The target was a bacterial Mut7-C RNAse domain-containing protein.

Target sequence: MESRPRQPSGGGEAPRFLADAMLGRLARWLRILGYDAEYFPGEDDDLLRQARREGRVLLTRDTRLLRRRLLPPHLFIESDHVMEQLRQVVVALRLDPTAPPARRCVCCNTVLEPRHKAEVQGLVPEFVWSHHQAFWACPACRRIYWAGTHRQRMEEAIKALGQ

Starting minibinder sequence: NTPKDKRIIRFVRKVVPIMVDAVFENSISLKENQKLIKALSIASKSKNPEIKSLEKKLIHLVRLLF

Predicted structure:
């Protein structure tokens, strides 16, 4: 029975996720941690086919999906509270929130590209620009990212959840 | 509230969740930054108490982006 989540390969490939219609916020959080996470609001048959085709761990709260034949690797998400949902994924898959596999766009799921500070002047609030040296951009939607102390504190909080 | 003030309130109120997300994600788009600048500019010129309350919230959120 493939009800257990797929474990990361020993070759260092990070798990990839596919979240059902109820778990869009969880998918967003997984992207914040740097994981490839897609959100799929479509029909159940297409959801299962995509998870299987792309080798993604399916994240679902839908017990009816769990009754389907030939389920891909999956994790049933027990809580309706997003931070508990994230904790469950981190613990079950033994993710390391301090070692993100990539920097990803929260909106587009793309890998972010570094930008020189001069390139982003006027694109972010002046306070952010003047107090940060390192920036990244999403190549798809052009959203600008920086590594603020607030994000660092949130990442430490997520790490503590694994304890 | 006047019709002008109601339009300002709706606009500034829509920027608040954008800034909450920006704080959470340490990210912003050009359009969102332009909306923030516009919202702060319009709000700074108003004496309407509801608009001033929204302005204070936006300023607080901007400071959290550090």
């Amino acid at each position: 029975m493939e009800s257990r989540p797929r474990q990361p390969s020993g070759g260092g490939e990070a798990p990839r996720f596919l979240a059902d219609a109820m778990l869009g916020r969880l998918a967003r959080w997984l992207r914040i941690l740097g994981y490839d996470a897609e959100y799929f609001p479509g029909e159940d048959d297409d959801l299962l086919r995509q998870a299987r085709r792309e080798g993604r761990v399916l994240l679902t709260r839908d017990t009816r999906l769990l009754r389907r034949r030939l389920l891909p690797p999956h994790l049933f998400i027990e809580s309706d509270h997003v931070m508990e949902q994230l904790r469950q994924v981190v613990v079950a898959l033994r993710l390391d929130p301090t070692a993100p596999p990539a920097r990803r766009c929260v909106c587009c799921n793309t890998v972010l590209e570094p930008r020189h500070k001069a390139e982003v002047q006027g694109l972010v609030p002046e306070f952010v620009w003047s107090h940060h040296q390192a920036f990244w951009a999403c190549p798809a939607c052009r959203r600008i990212y920086w590594a603020g102390t607030h994000r660092q504190r949130m990442e430490e909080a997520i790490k503590a959840l694994g304890q | 509230n006047t019709p002008k003030d109601k339009r300002i309130i709706r606009f500034v109120r829509k920027v608040v969740p954008i800034m909450v997300d920006a704080v959470f994600e340490n990210s912003i788009s050009l359009k969102e930054n332009q909306k923030l600048i516009k919202a702060l500019s319009i709000a700074s010129k108003s004496k309407n108490p509801e608009i001033k309350s929204l302005e204070k919230k936006l300023i607080h959120l901007v400071r959290l982006l550090f």

All structures and binding outcomes described here came from computation, not from experiment.

The first candidate carried N26M+F66V. The binder's loop residue Asn26 lay against target Trp146, sharing a backbone hydrogen bond with it, while its C-terminal Phe66 touched target Phe127 and His131 and bonded through its backbone to His132 and Thr149. Predicted affinity was far lower than for the starting design. The complex could not be modelled reliably, and the loss could not be assigned to either mutation alone.

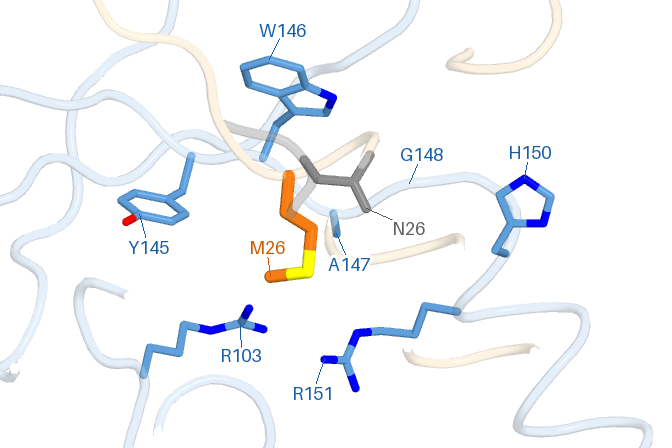
N26M near target Tyr145, Trp146 and His150, with the old side chain in gray, the new one in orange and target residues in blue. These views use one predicted model apiece and draw its polar contacts as dashes; some don't hold up in repeat predictions, and the text doesn't count them.

S27Y replaced a binder loop serine that hydrogen-bonded to target Arg143 and sat against both Arg143 and Tyr145. This candidate came out far behind in the prediction. Its placement was uncertain, but a phenol ring probably could not fit where the small hydroxyl had bonded.

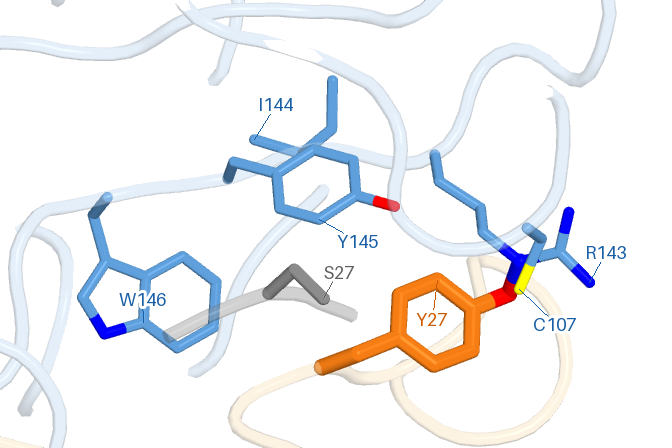
S27Y beside target Arg143 and Tyr145.

I28W+E32Q altered the binder's loop and second helix. Ile28 contacted target Val124, Pro125 and Trp146 and paired its backbone with Ile144, while binder Glu32 formed a salt bridge with target Arg143. The combination was predicted to be severely damaging, and no dependable binding mode emerged. Crowding by the indole, loss of the negative charge, or both could have been responsible.

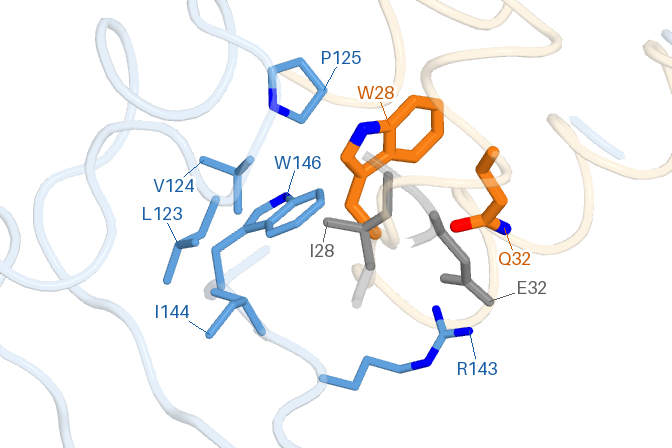
I28W+E32Q with target Val124, Pro125, Arg143 and Trp146.

S27F removed the binder hydroxyl that bonded to target Arg143, next to Tyr145, and put a nonpolar ring in its place. The modelled interface deteriorated sharply, leaving no trustworthy contacts to inspect. The similar results for tyrosine and phenylalanine suggested that aromatic bulk was a poor substitute for a compact polar group here.

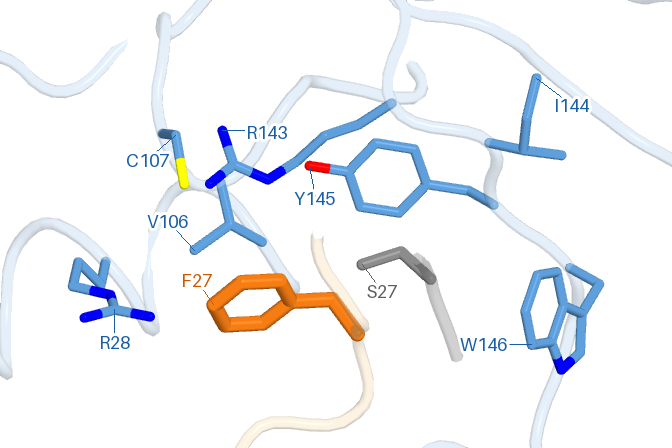
S27F among target Val106, Arg143 and Tyr145.

V23L+I28W enlarged two hydrophobic binder residues: Val23, which met target His150 from the first helix, and Ile28, which rested on target Val124, Pro125 and Trp146. The pair was expected to reduce affinity greatly, and the binder could not be positioned with confidence. Both candidates containing I28W had now fared badly, casting suspicion on the tryptophan, although neither isolated it.

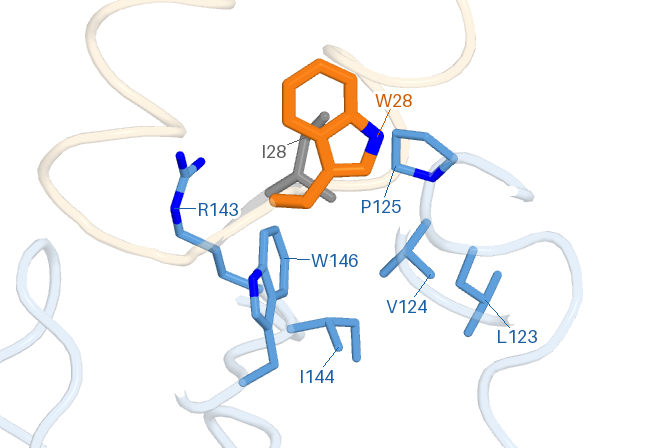
I28W against target Val124, Pro125 and Trp146.

I28R+N33Y changed the same isoleucine together with binder Asn33, a second-helix residue that hydrogen-bonded to the backbone of target Gly122 and Val124 and touched Leu123, Val124 and Pro125. The candidate fell far behind the starting design in the prediction, with no well-defined complex. Burying a charge on a hydrophobic patch was a plausible cost, though the tyrosine may also have contributed.

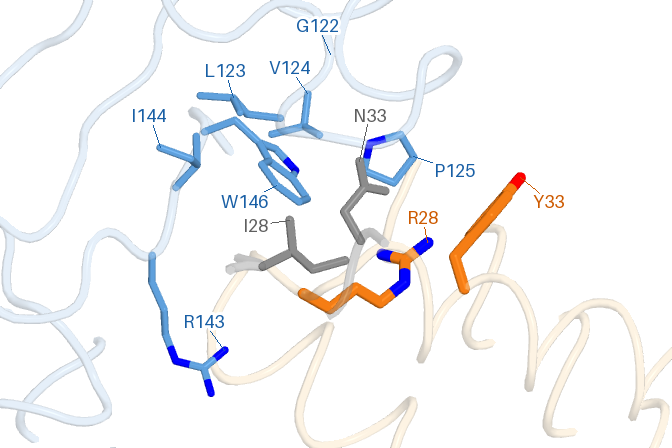
I28R+N33Y near target Gly122, Val124, Pro125 and Trp146.

In N33W+R63M, the binder gave up the Asn33 amide that bonded to the target backbone, along with Arg63, which grazed target Phe127 from the third helix. The mutations were predicted to be tolerated but brought no clear gain and were not kept. Binder Trp33 lay on target Pro125 and Phe127, whereas Met63 found no consistent partner. The binder also shifted: its Val20, Asp21 and Val23 gained contacts with target Leu161, Arg25 and Ala157, respectively, while its Ser27 and Ile28 lost some of theirs, including the backbone bond to target Ile144. These gains and losses may have cancelled.

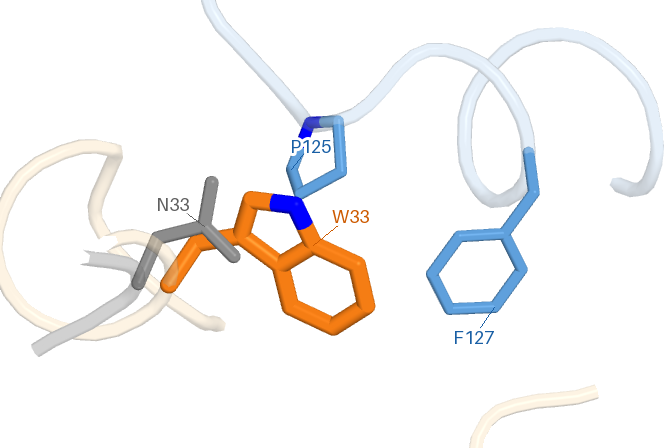
N33W with target Pro125 and Phe127, the old binder superimposed on the new pose.

L65F affected a leucine in the binder's third helix that touched target Pro125, Val128 and Trp146 and made a backbone hydrogen bond to Trp146. Predicted affinity was essentially unchanged, so leucine was retained. The phenylalanine still met target Val128 and Trp146 but left Pro125, and its backbone bonded to His132 instead. This patch apparently accepted either hydrophobic side chain.

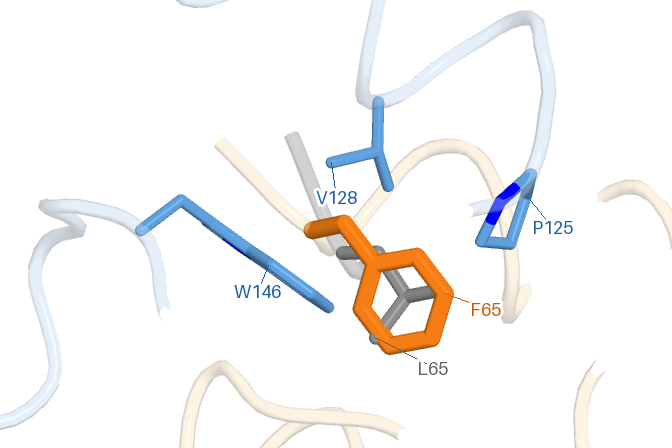
L65F against target Pro125, Val128 and Trp146.

N26T changed only the binder asparagine that leaned on target Trp146 and paired with its backbone. The mutation was predicted to be highly damaging, and no reliable arrangement was obtained. Asparagine readily adopts backbone conformations that are unfavorable for β-branched threonine, so the loop may have lost the shape needed for pairing.

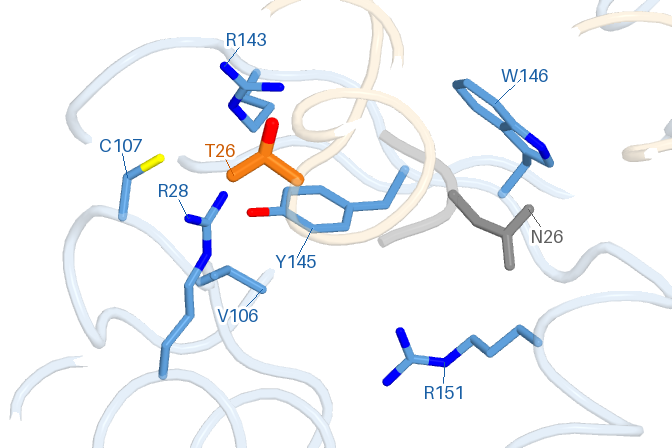
N26T near target Tyr145, Trp146 and Arg151, the variant superimposed on the earlier design's pose.

E32N shortened and neutralized the binder glutamate that formed a salt bridge with target Arg143. Predicted affinity was much lower. Although the new contacts could not be established, this single mutation suggested that the charge or reach of glutamate mattered opposite the arginine.

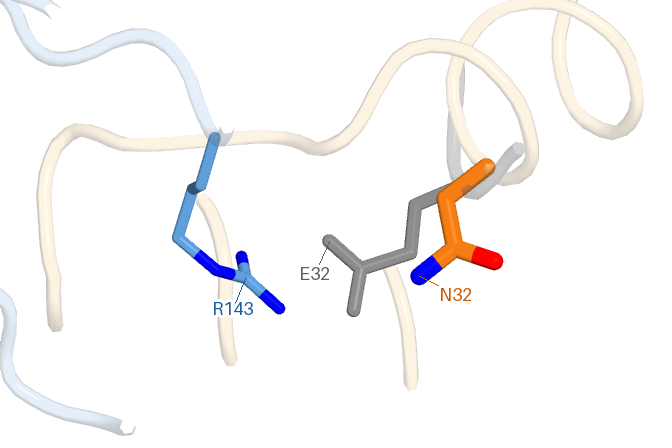
E32N opposite target Arg143.

F24I lay in the binder's first helix, where Phe24 only brushed target His150 and Met154. The modelled interface improved greatly, and this candidate replaced the starting design as the best design so far. Binder Ile24 settled against target Trp29. The compact, branched side chain probably fitted this hydrophobic surface better than the ring had, turning a marginal contact into a useful one.

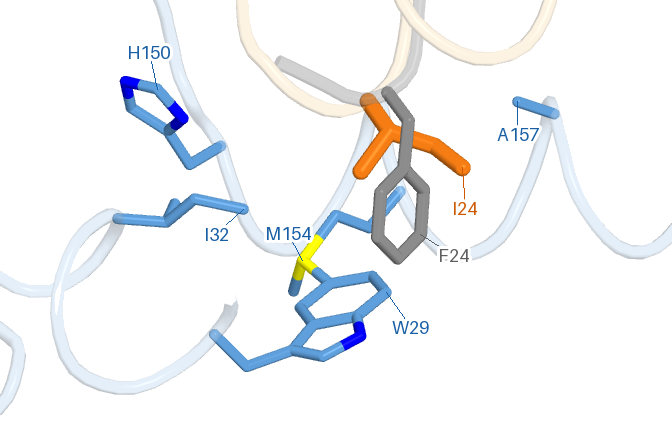
F24I among target Trp29, His150 and Met154.

N33Y was next made alone on the F24I design, where binder Asn33 still bonded to the backbone of target Gly122 and Val124 and touched Leu123 through Pro125. It came out far behind in the prediction. Tyrosine stayed against target Val124 and Pro125 but made neither hydrogen bond. New contacts appeared elsewhere, yet binder Leu36 left target Pro125 and binder Leu65 lost its bond to target Trp146. Because tryptophan had been tolerated without the amide's bonds in another background, the cost may have depended on how the binder adjusted around the ring.

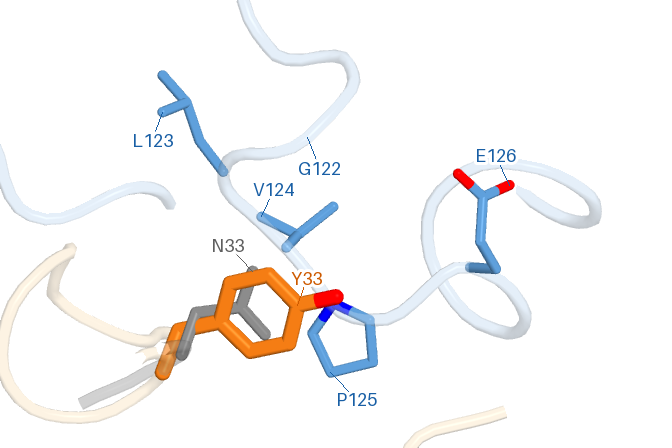
N33Y beside target Gly122, Leu123, Val124 and Pro125.

F66A trimmed the binder's terminal phenylalanine, which in the best design so far touched target Phe127 and His131 and bonded through its backbone to His132. The mutation was expected to enhance affinity and was carried forward with F24I. Alanine preserved those contacts and added a backbone hydrogen bond to target Arg153. The ring thus seemed dispensable, and its removal may have let the chain end sit closer to polar partners.

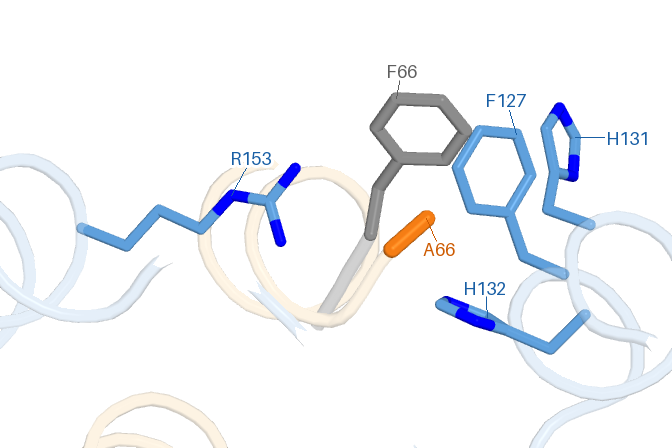
F66A with target Phe127, His131, His132 and Arg153.

H60V replaced a histidine in the binder's third helix that had no persistent contact with the target. Predicted affinity was far lower than for F24I+F66A, and the binding mode became uncertain. The contacts did not explain this result, although valine's low helix propensity might have unsettled the helix.

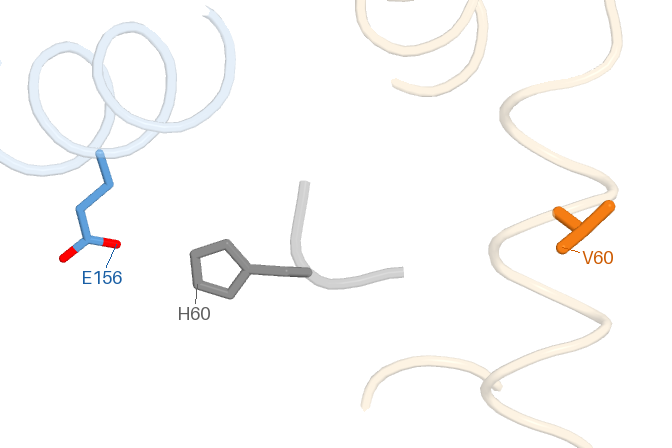
H60V near target Glu156, the variant superimposed on the earlier design's pose.

S29Q lengthened a binder loop residue that lightly touched target Leu123 and Arg143. The modelled interface deteriorated markedly. Glutamine merely skimmed Arg143, but the binder moved, losing the salt bridge from its Glu25 to target Arg143 and the contact from its Asn33 to target Leu123. Serine may have helped to set the local geometry just before the second helix.

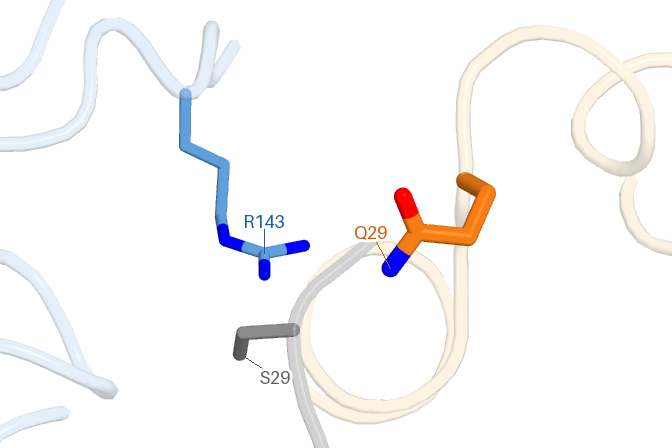
S29Q beside target Arg143, the old binder superimposed on the new pose.

P17V exchanged a proline in the binder's first helix that lacked a stable target partner. The candidate came out about level in the prediction and was not adopted. Valine reached target Leu161, but this small hydrophobic contact apparently added little.

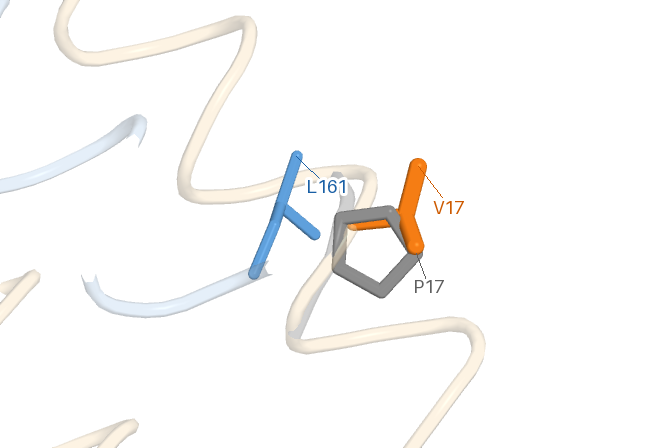
P17V next to target Leu161.

I28Q placed a polar side chain where binder Ile28 met target Val124, Pro125 and Trp146 and paired with the Ile144 backbone. It was expected to reduce affinity substantially, and no credible complex was modelled. An amide was probably ill suited to this nonpolar patch. Together with the tryptophan and arginine combinations, the result pointed to a need for a medium-sized hydrophobic residue.

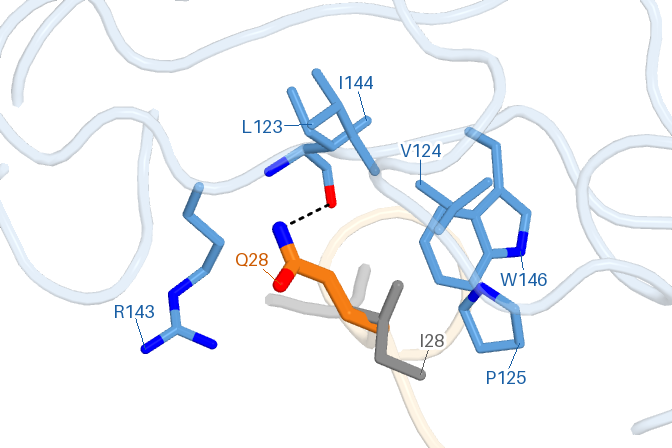
I28Q facing target Val124, Pro125 and Trp146.

E25T+N26G spanned the junction of the binder's first helix and loop. Glu25 formed salt bridges with target Arg28 and Arg143 and touched Val106, while binder Asn26 contacted target Trp146 and His150 and paired with the Trp146 backbone. The combination was predicted to be advantageous and joined F24I+F66A in the best design so far. Binder Thr25 remained on target Val106 and made a backbone bond to Arg151, and binder Gly26 preserved the pairing. Binder Asp21 took over the salt bridges to both arginines and Ser27 gained a backbone bond to target Arg143, although binder Leu30 left target Leu123 and binder Asn33 lost its bond to target Val124. Glycine may have eased a turn that threonine at position 26 could not adopt, but neither mutation was tested separately.

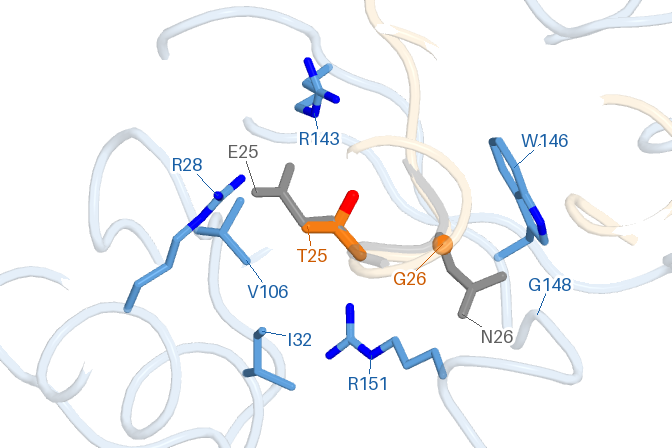
E25T+N26G with target Arg28, Val106, Arg143, Trp146 and Arg151.

S27G+N33V removed the binder serine side chain that engaged target Arg143 and Tyr145, and replaced the asparagine lying along target Leu123, Val124 and Pro125. Predicted affinity was lower, and the pair was not kept. Glycine made only glancing contacts, without the hydrogen bonds to Arg143, and valine retained target Val124 and Pro125 but not Leu123. Contacts gained by binder Leu30 and Leu64, with target Leu123 and His150 respectively, apparently did not compensate. The missing serine bonds were a likely cost, though the two effects were not separated.

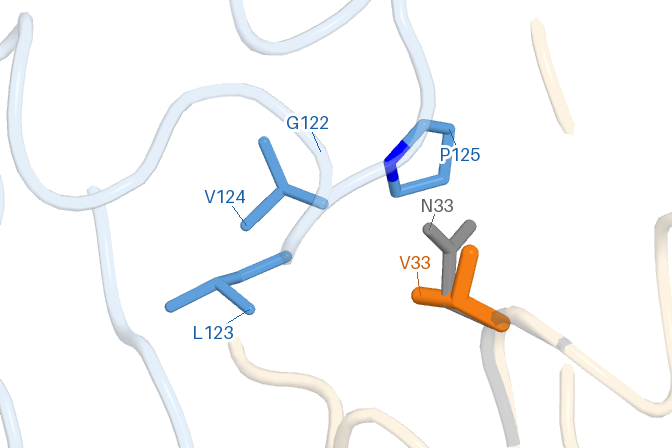
N33V beside target Leu123, Val124 and Pro125.

The best design overall carried F24I+E25T+N26G+F66A. It had a confidently modelled interface and came out far ahead of the starting design in the prediction.

Final sequence: NTPKDKRIIRFVRKVVPIMVDAVITGSISLKENQKLIKALSIASKSKNPEIKSLEKKLIHLVRLLA

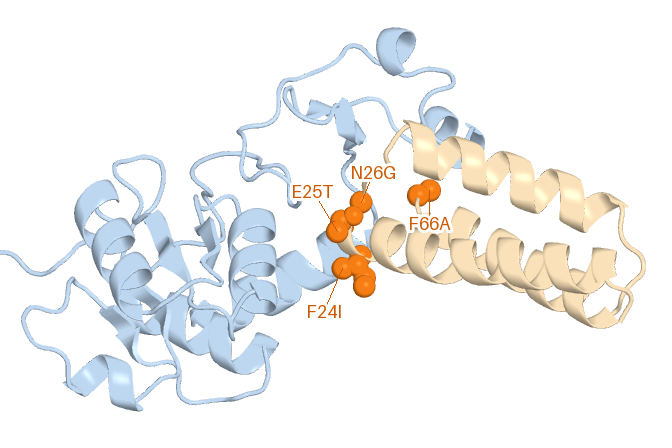
The final complex, with the target in pale blue, the binder in pale orange and side chains that differ from the start as orange spheres.

The predictions favored a binder whose loop paired its backbone with target Ile144 and Trp146, using glycine or asparagine at position 26, a small hydrogen-bonding serine at 27, and isoleucine at 28 against target Val124, Pro125 and Trp146. They also favored acidic partners for target Arg28 and Arg143, with binder Asp21 reaching both and Glu32 reaching Arg143. In that setting, binder Thr25 was suitable alongside Gly26. On either side, the preferred binder had isoleucine at 24 against target Trp29, leucine or phenylalanine at 65 against target Val128 and Trp146, and a small alanine at 66 whose backbone bonded to target His132 and Thr149.

The predictions argued against threonine at binder position 26, aromatic rings at 27, polar and probably very bulky residues at 28, and a shorter, neutral residue at 32. Asparagine remained the safest choice at 33, where tyrosine was strongly disfavored. They also favored keeping binder Ser29 and His60, where the mutations tried were costly even though the original residues had little or no contact with the target.